A tyrosine on one strand of LSm3, the U6 snRNA-associated Sm-like protein of bilaterian animals, lay at the heart of this binding site, with hydrophobic residues on one side and charged ones on the other. The binder was a nanobody, and both chains are numbered sequentially here, without an antibody numbering scheme. All structures and effects were computed, and none was measured by experiment.

Target sequence: MADDVDQQQTTNTVEEPLDLIRLSLDERTYVKMRNDRELRGRLHAYDQHLNMILGDVEETIYKSTKQNIPMLFVRGDGIVLVAPPLRVG

Starting nanobody: QVQLQESGGGLVQAGGSLRLSCTASGRTSSIFEMGWFRQAPGKEREFVATVFLSIGDTDYADSVKGRFTISRDNAKNTVYLQMNSLKPEDTAVYYCAARAENYDRPGSEIVYWGQGTQVTVSS

Structure prediction before any mutation:
Amino acid sequence: MADDVDQQQTTNTVEEPLDLIRLSLDERTYVKMRNDRELRGRLHAYDQHLNMILGDVEETIYKSTKQNIPMLFVRGDGIVLVAPPLRVG
Amino acid sequence: QVQLQESGGGLVQAGGSLRLSCTASGRTSSIFEMGWFRQAPGKEREFVATVFLSIGDTDYADSVKGRFTISRDNAKNTVYLQMNSLKPEDTAVYYCAARAENYDRPGSEIVYWGQGTQVTVSS
């Protein structure tokens, strides 16, 4: 990729929707689901539809029930919000 | 829609302790994470600590790990930063921050900031 090196890919500035998710790759990421599920887990992978694989997941349902889930597949169509770690921004 | 009020700052000798508080008011049900940043004169604001309010997960800057502890009291909409073994380099204005869902623009967030509280650590 020497001829079209894209310096923009190394910045902390979010310029495309998926850039926000890229900042979260291999980091513990907060995910809010439509059904009042809140997740925090290590983002192993995602695709263009925001389907995600999260590891070591802490899950809260209705702000009270907690679970630990070693690996979780999250369908993108159920996601309300994805928040990268504060220390990255 | 959300207001943050810090308290607990002051002057302390190196090796001492302080406890900061930050209370949220207004539309607090939208807040999913609260935390602390700090800014020393002539420097950029830097991350210190955070807690996710429902999940309870915490995270810390490397420079404060083992010395600072963040905690929450959800019934009071309050987070605390217990700062132990303070060093002169911890001198800064400490800002509370809250991350909230933006109901007006789904899929986005709003970050709210407090006015800051001064912490001064003398040698």

That tyrosine, target Y30, initially touched binder F32 in CDR1 and binder F52 and I55 in CDR2. Target L86 lay against binder E33, F37, F47 and R99. Salt bridges joined binder D57 to target R28 and R40, binder D59 to target R87, and binder E101 to target K32. Each variant was built on the current lead, at first this starting design, and compared with it. Replacements always refer to the binder.

S108L, in CDR3, left predicted binding about the same and was not kept. Serine and leucine alike only grazed target L81, so the larger side chain apparently found little to bury itself against.

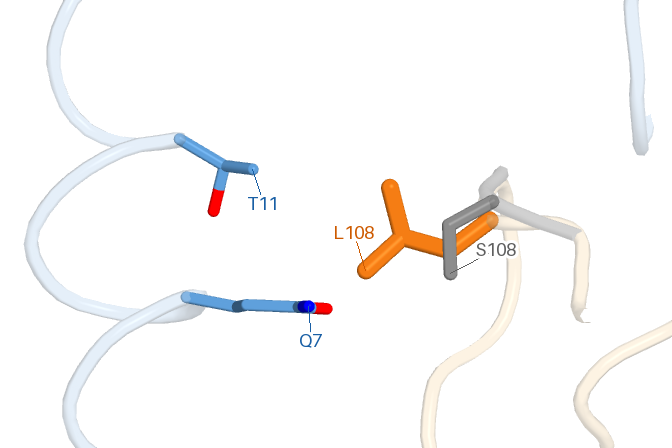
S108L near target Q7 and T11, with the old side chain gray, the new one orange and target residues blue. In every panel, a dashed line is a polar contact in that particular model; the text follows the consensus of the predictions, so the two can differ.

E33L was predicted to bind far worse. The CDR1 glutamate had rested against target L86, and with leucine there the complex could not be modelled reliably. Leucine would seem a natural partner for L86, so the contacts did not explain the loss.

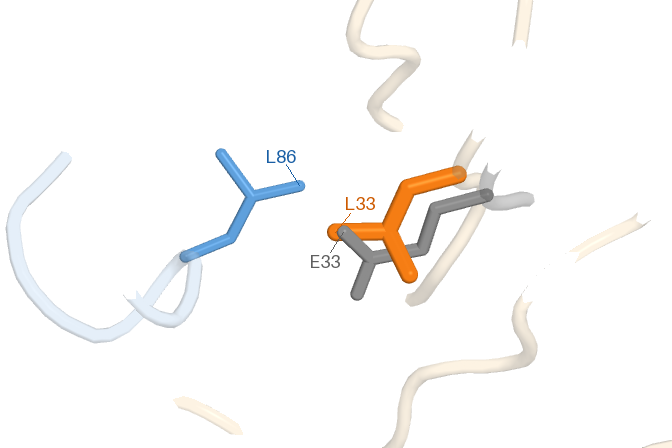
E33L beside target L86.

F32R/F52L/D57G also ranked far worse and gave no dependable pose. It removed both phenylalanine rings from target Y30, along with the aspartate that paired with target R28 and R40. Any of these losses could have been responsible.

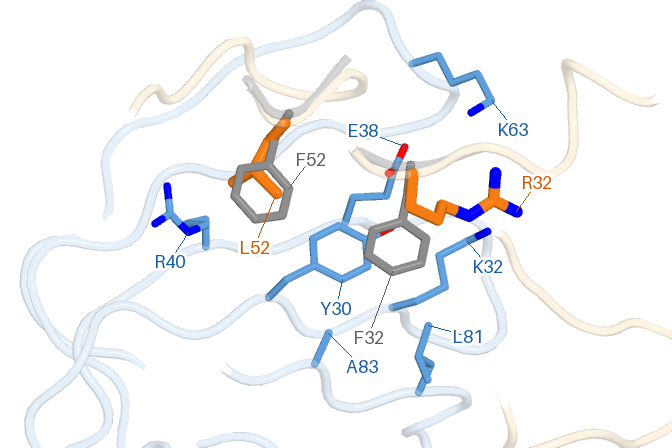
F32R/F52L laid onto the earlier pose, with target Y30, R40, L81 and A83.

With F32L alone, predicted affinity was far lower. The phenylalanine had fitted against target Y30, L81 and A83, whereas the leucine version had no convincing placement. Hydrophobicity by itself seemed insufficient for this patch.

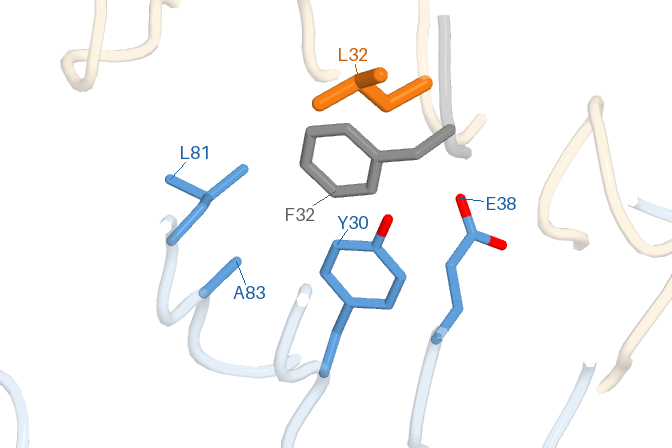
F32L among target Y30, L81 and A83.

F52T/S54D/G107D greatly reduced predicted binding, leaving the pose uncertain. Binder F52 had covered target Y30 and R40, S54 had hydrogen-bonded to target E38 and K63, and G107 had brushed target V80 and L81. The lost ring, an acid beside E38 or a charge near hydrophobic residues might each have hurt.

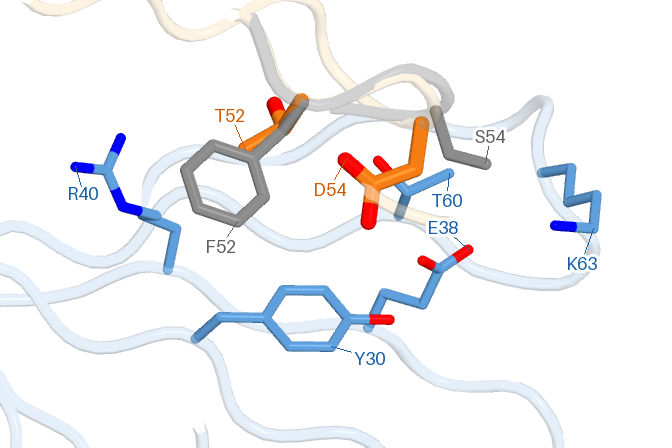
F52T/S54D laid onto the earlier pose, with target Y30, E38, R40 and K63.

G56R, in CDR2, ranked about level and was dropped. The glycine had made no steady contact, and the arginine reached target E58 only marginally, forming no salt bridge. Binder I55 meanwhile lost its backbone hydrogen bond to target K66.

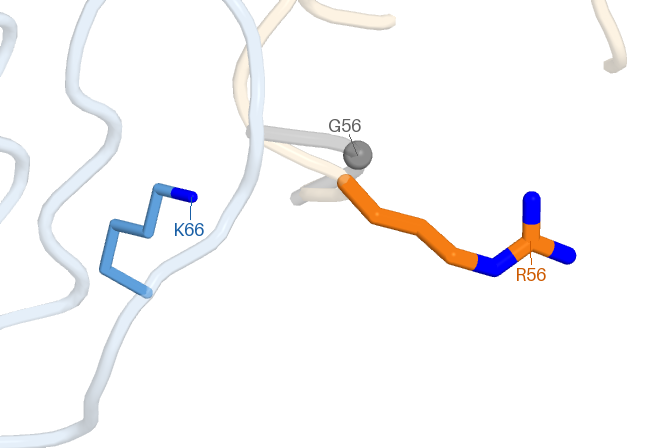
G56R near target K66.

F32I was predicted to bind far worse, again without a reliable complex. Like leucine, isoleucine is smaller than phenylalanine and lacks its flat face, suggesting that the patch formed by target Y30, L81 and A83 needed the ring's size or shape.

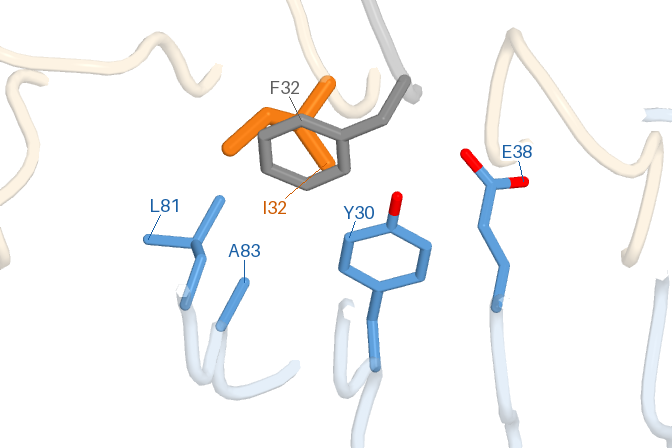
F32I among target Y30, L81 and A83.

For D57V/E101V, predicted affinity fell sharply and no trustworthy pose emerged. Valine could sustain neither the salt bridges from binder D57 to target R28 and R40 nor the one from binder E101 to target K32. Charge pairing probably mattered, though the two positions could not be separated.

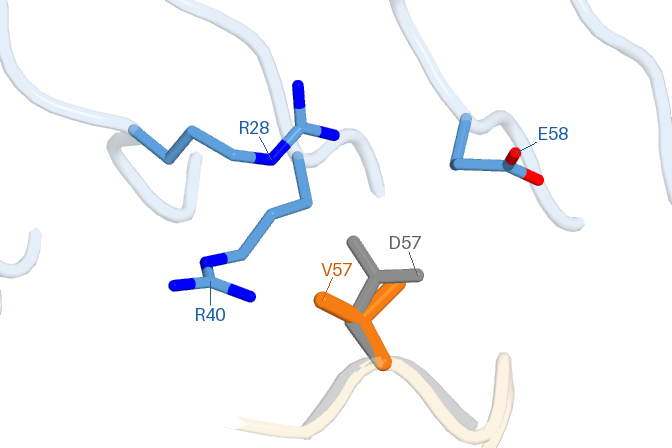
D57V laid onto the earlier pose, with target R28, R40 and E58.

S54R/P106R ranked better and became the current lead. In CDR2, the serine's hydrogen bonds to target E38 and K63 gave way to an arginine that lay along E38 and formed a salt bridge with it. In CDR3, the proline had made no steady contact, and its replacement came close to the like charge of target R34. Binder I55 also lost contact with target R40. The new salt bridge was the likelier benefit, but neither replacement was tested alone.

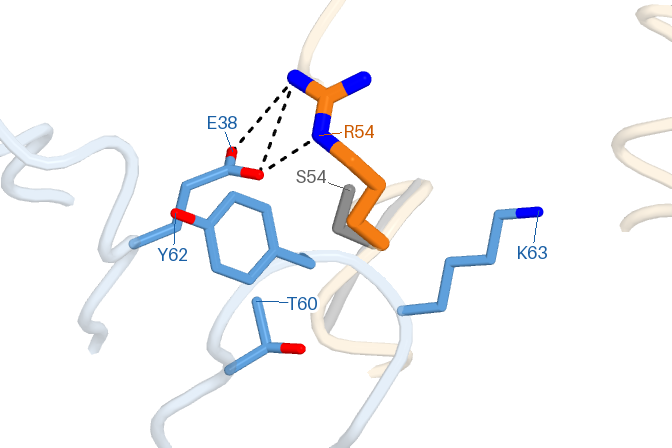
S54R with target E38, T60, Y62 and K63.

F52L, now on its own, was predicted to bind far worse and could not be placed with confidence. The phenylalanine had lain against target Y30 and R40. An aromatic face suits both a tyrosine ring and an arginine's flat charged group, which leucine presumably could not match.

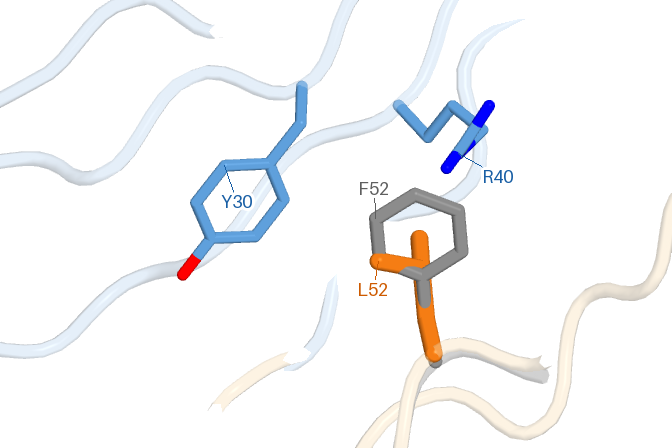
F52L beside target Y30 and R40.

Predicted binding was also much reduced by D57H/R99A, whose pose was unresolved. Histidine took away the negative charge facing target R28 and R40. Alanine removed a CDR3 side chain that had touched target L86 and hydrogen-bonded to the backbone of target P84. Either loss might have sufficed.

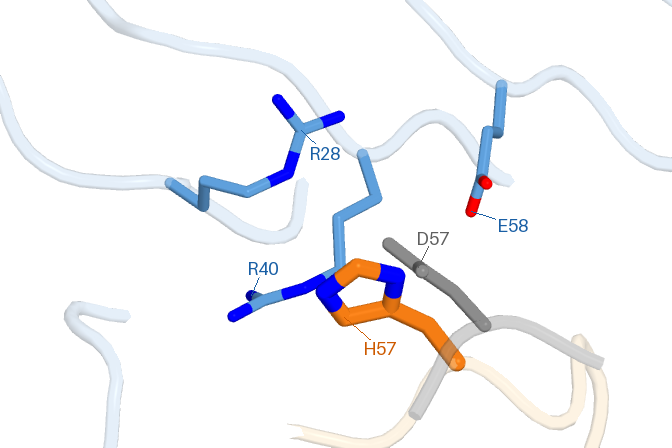
D57H with target R28, R40 and E58.

G107Y improved predicted binding and was carried forward. Where glycine had merely skimmed target V80 and L81, tyrosine nestled against target P17, L50, I79 and V80, and its backbone hydrogen-bonded to that of V80. The pose shifted, so that binder R105 gained a salt bridge with target E15, while binder E33 left target L86. The ring probably helped by filling a hydrophobic area that glycine could not reach.

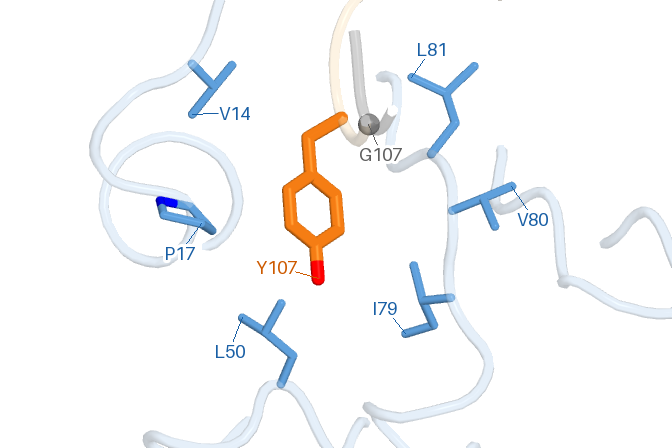
G107Y with target P17, L50, I79 and V80, the old binder laid onto the new pose.

E109Y left predicted affinity essentially unchanged and was set aside. This CDR3 tyrosine kept the glutamate's backbone hydrogen bond to target N12 and added contacts with target L81, A83 and P84. However, binder Y107 lost its packing against target V80, and binder I110 moved off target Q9, so gains and losses may have cancelled.

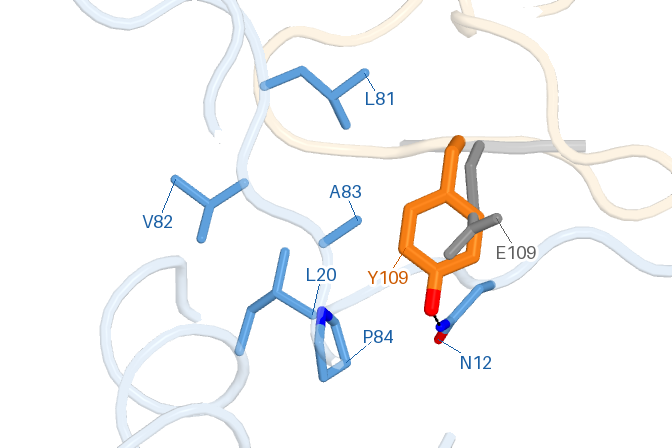
E109Y with target N12, L81, A83 and P84.

R54Y/G56K/E109H ranked about the same, so the current lead stayed. Y54 traded the salt bridge with target E38 for contact with target K63 and backbone hydrogen bonds to target T60 and K66. K56 scarcely reached target E58. H109 made only light contacts and lost the backbone bond to target N12. That particular salt bridge thus appeared dispensable in this combination.

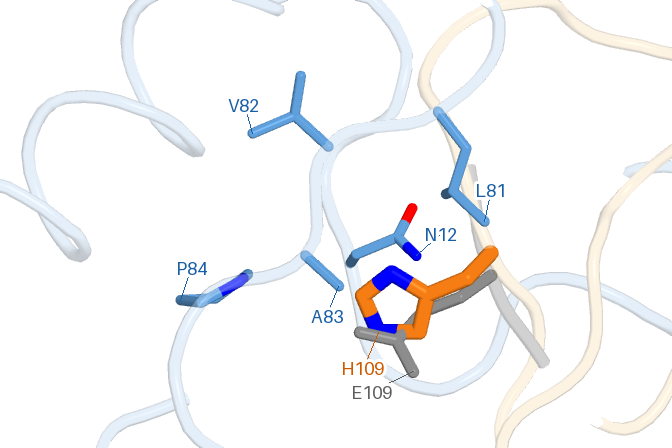
E109H with target N12, L81, V82, A83 and P84.

I55S/S108L/E109Y was predicted to bind far better and became the current lead. S55 gave up the isoleucine's contacts with target Y30, E38, L39 and E58 but kept the backbone hydrogen bond to target K66. As the pose shifted, positions 108 and 109 left target N12: L108 settled against target P17 and L20, and Y109 against target L20, A83 and P84. Binder E33 and F47 regained contact with target L86, while binder D57 lost its salt bridge to target R28.

Together with binder Y107, the new CDR3 side chains covered an extended hydrophobic surface, a plausible source of the gain. Yet S108L had made no difference on the starting design, E109Y none on the preceding lead, and I55S was never tried alone. No single replacement could take the credit.

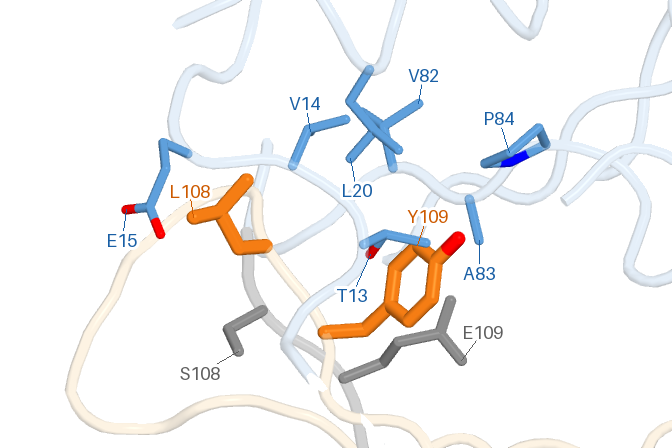
S108L/E109Y with target V14, L20, A83 and P84.

E33K/Y109T/V111N ranked far worse, with no credible complex. It reversed the charge beside target L86, removed the ring lying on target L20, A83 and P84, and altered a valine that had only brushed target Q9 and T10. The first two seemed the likelier causes.

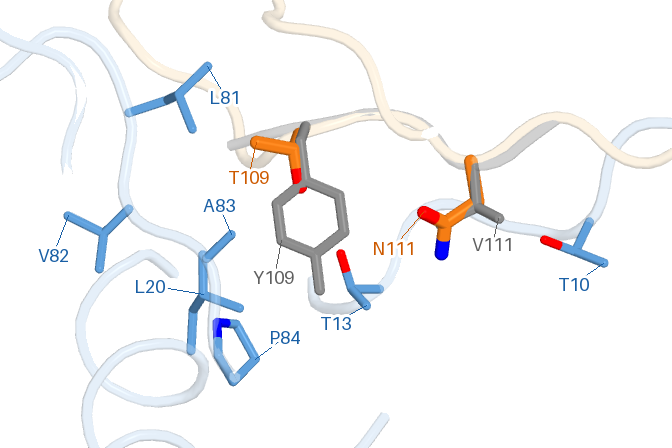
Y109T/V111N laid onto the earlier pose, with target T10, L20, A83 and P84.

I110V made no appreciable difference to predicted binding and was not retained. Both CDR3 side chains had only slight contact with target N12, so losing a methyl group probably cost little.

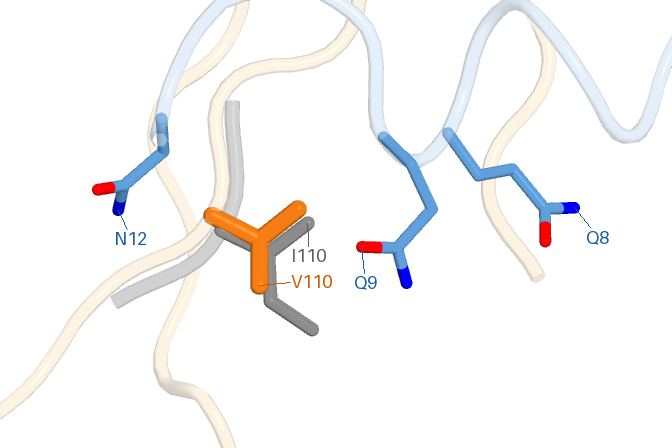
I110V near target Q8, Q9 and N12.

The best design overall therefore carried S54R/I55S/P106R/G107Y/S108L/E109Y. It had a confidently modelled interface and was predicted to bind far better than the start.

Final nanobody: QVQLQESGGGLVQAGGSLRLSCTASGRTSSIFEMGWFRQAPGKEREFVATVFLRSGDTDYADSVKGRFTISRDNAKNTVYLQMNSLKPEDTAVYYCAARAENYDRRYLYIVYWGQGTQVTVSS

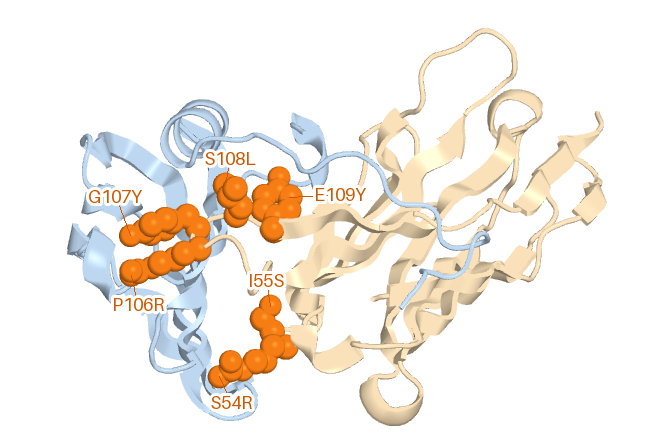
The final complex, with the target pale blue, the binder pale orange and side chains that differ from the start as orange spheres.

For this target, the predictions favored phenylalanine at binder positions 32 and 52, both against target Y30, and glutamate at 33 beside target L86. Single aliphatic replacements at each were predicted to bind far worse. They also favored large hydrophobic side chains in CDR3: tyrosine at 107 against target P17, L50 and I79, supported by its own variant, and leucine at 108 with tyrosine at 109 around target L20, which helped only in combination with serine at 55.

The charged contacts looked worth keeping, on less direct evidence: binder D57 with target R40 and K66, binder E101 with target K32, and binder R99 with the backbone of target P84. Position 54 accommodated arginine, which ended up paired with target D36, or tyrosine in one combination, while 56 and 110 tolerated the replacements tried. The predictions argued against shrinking the aromatic anchors, replacing E33 or stripping away the acids that faced the target's basic residues.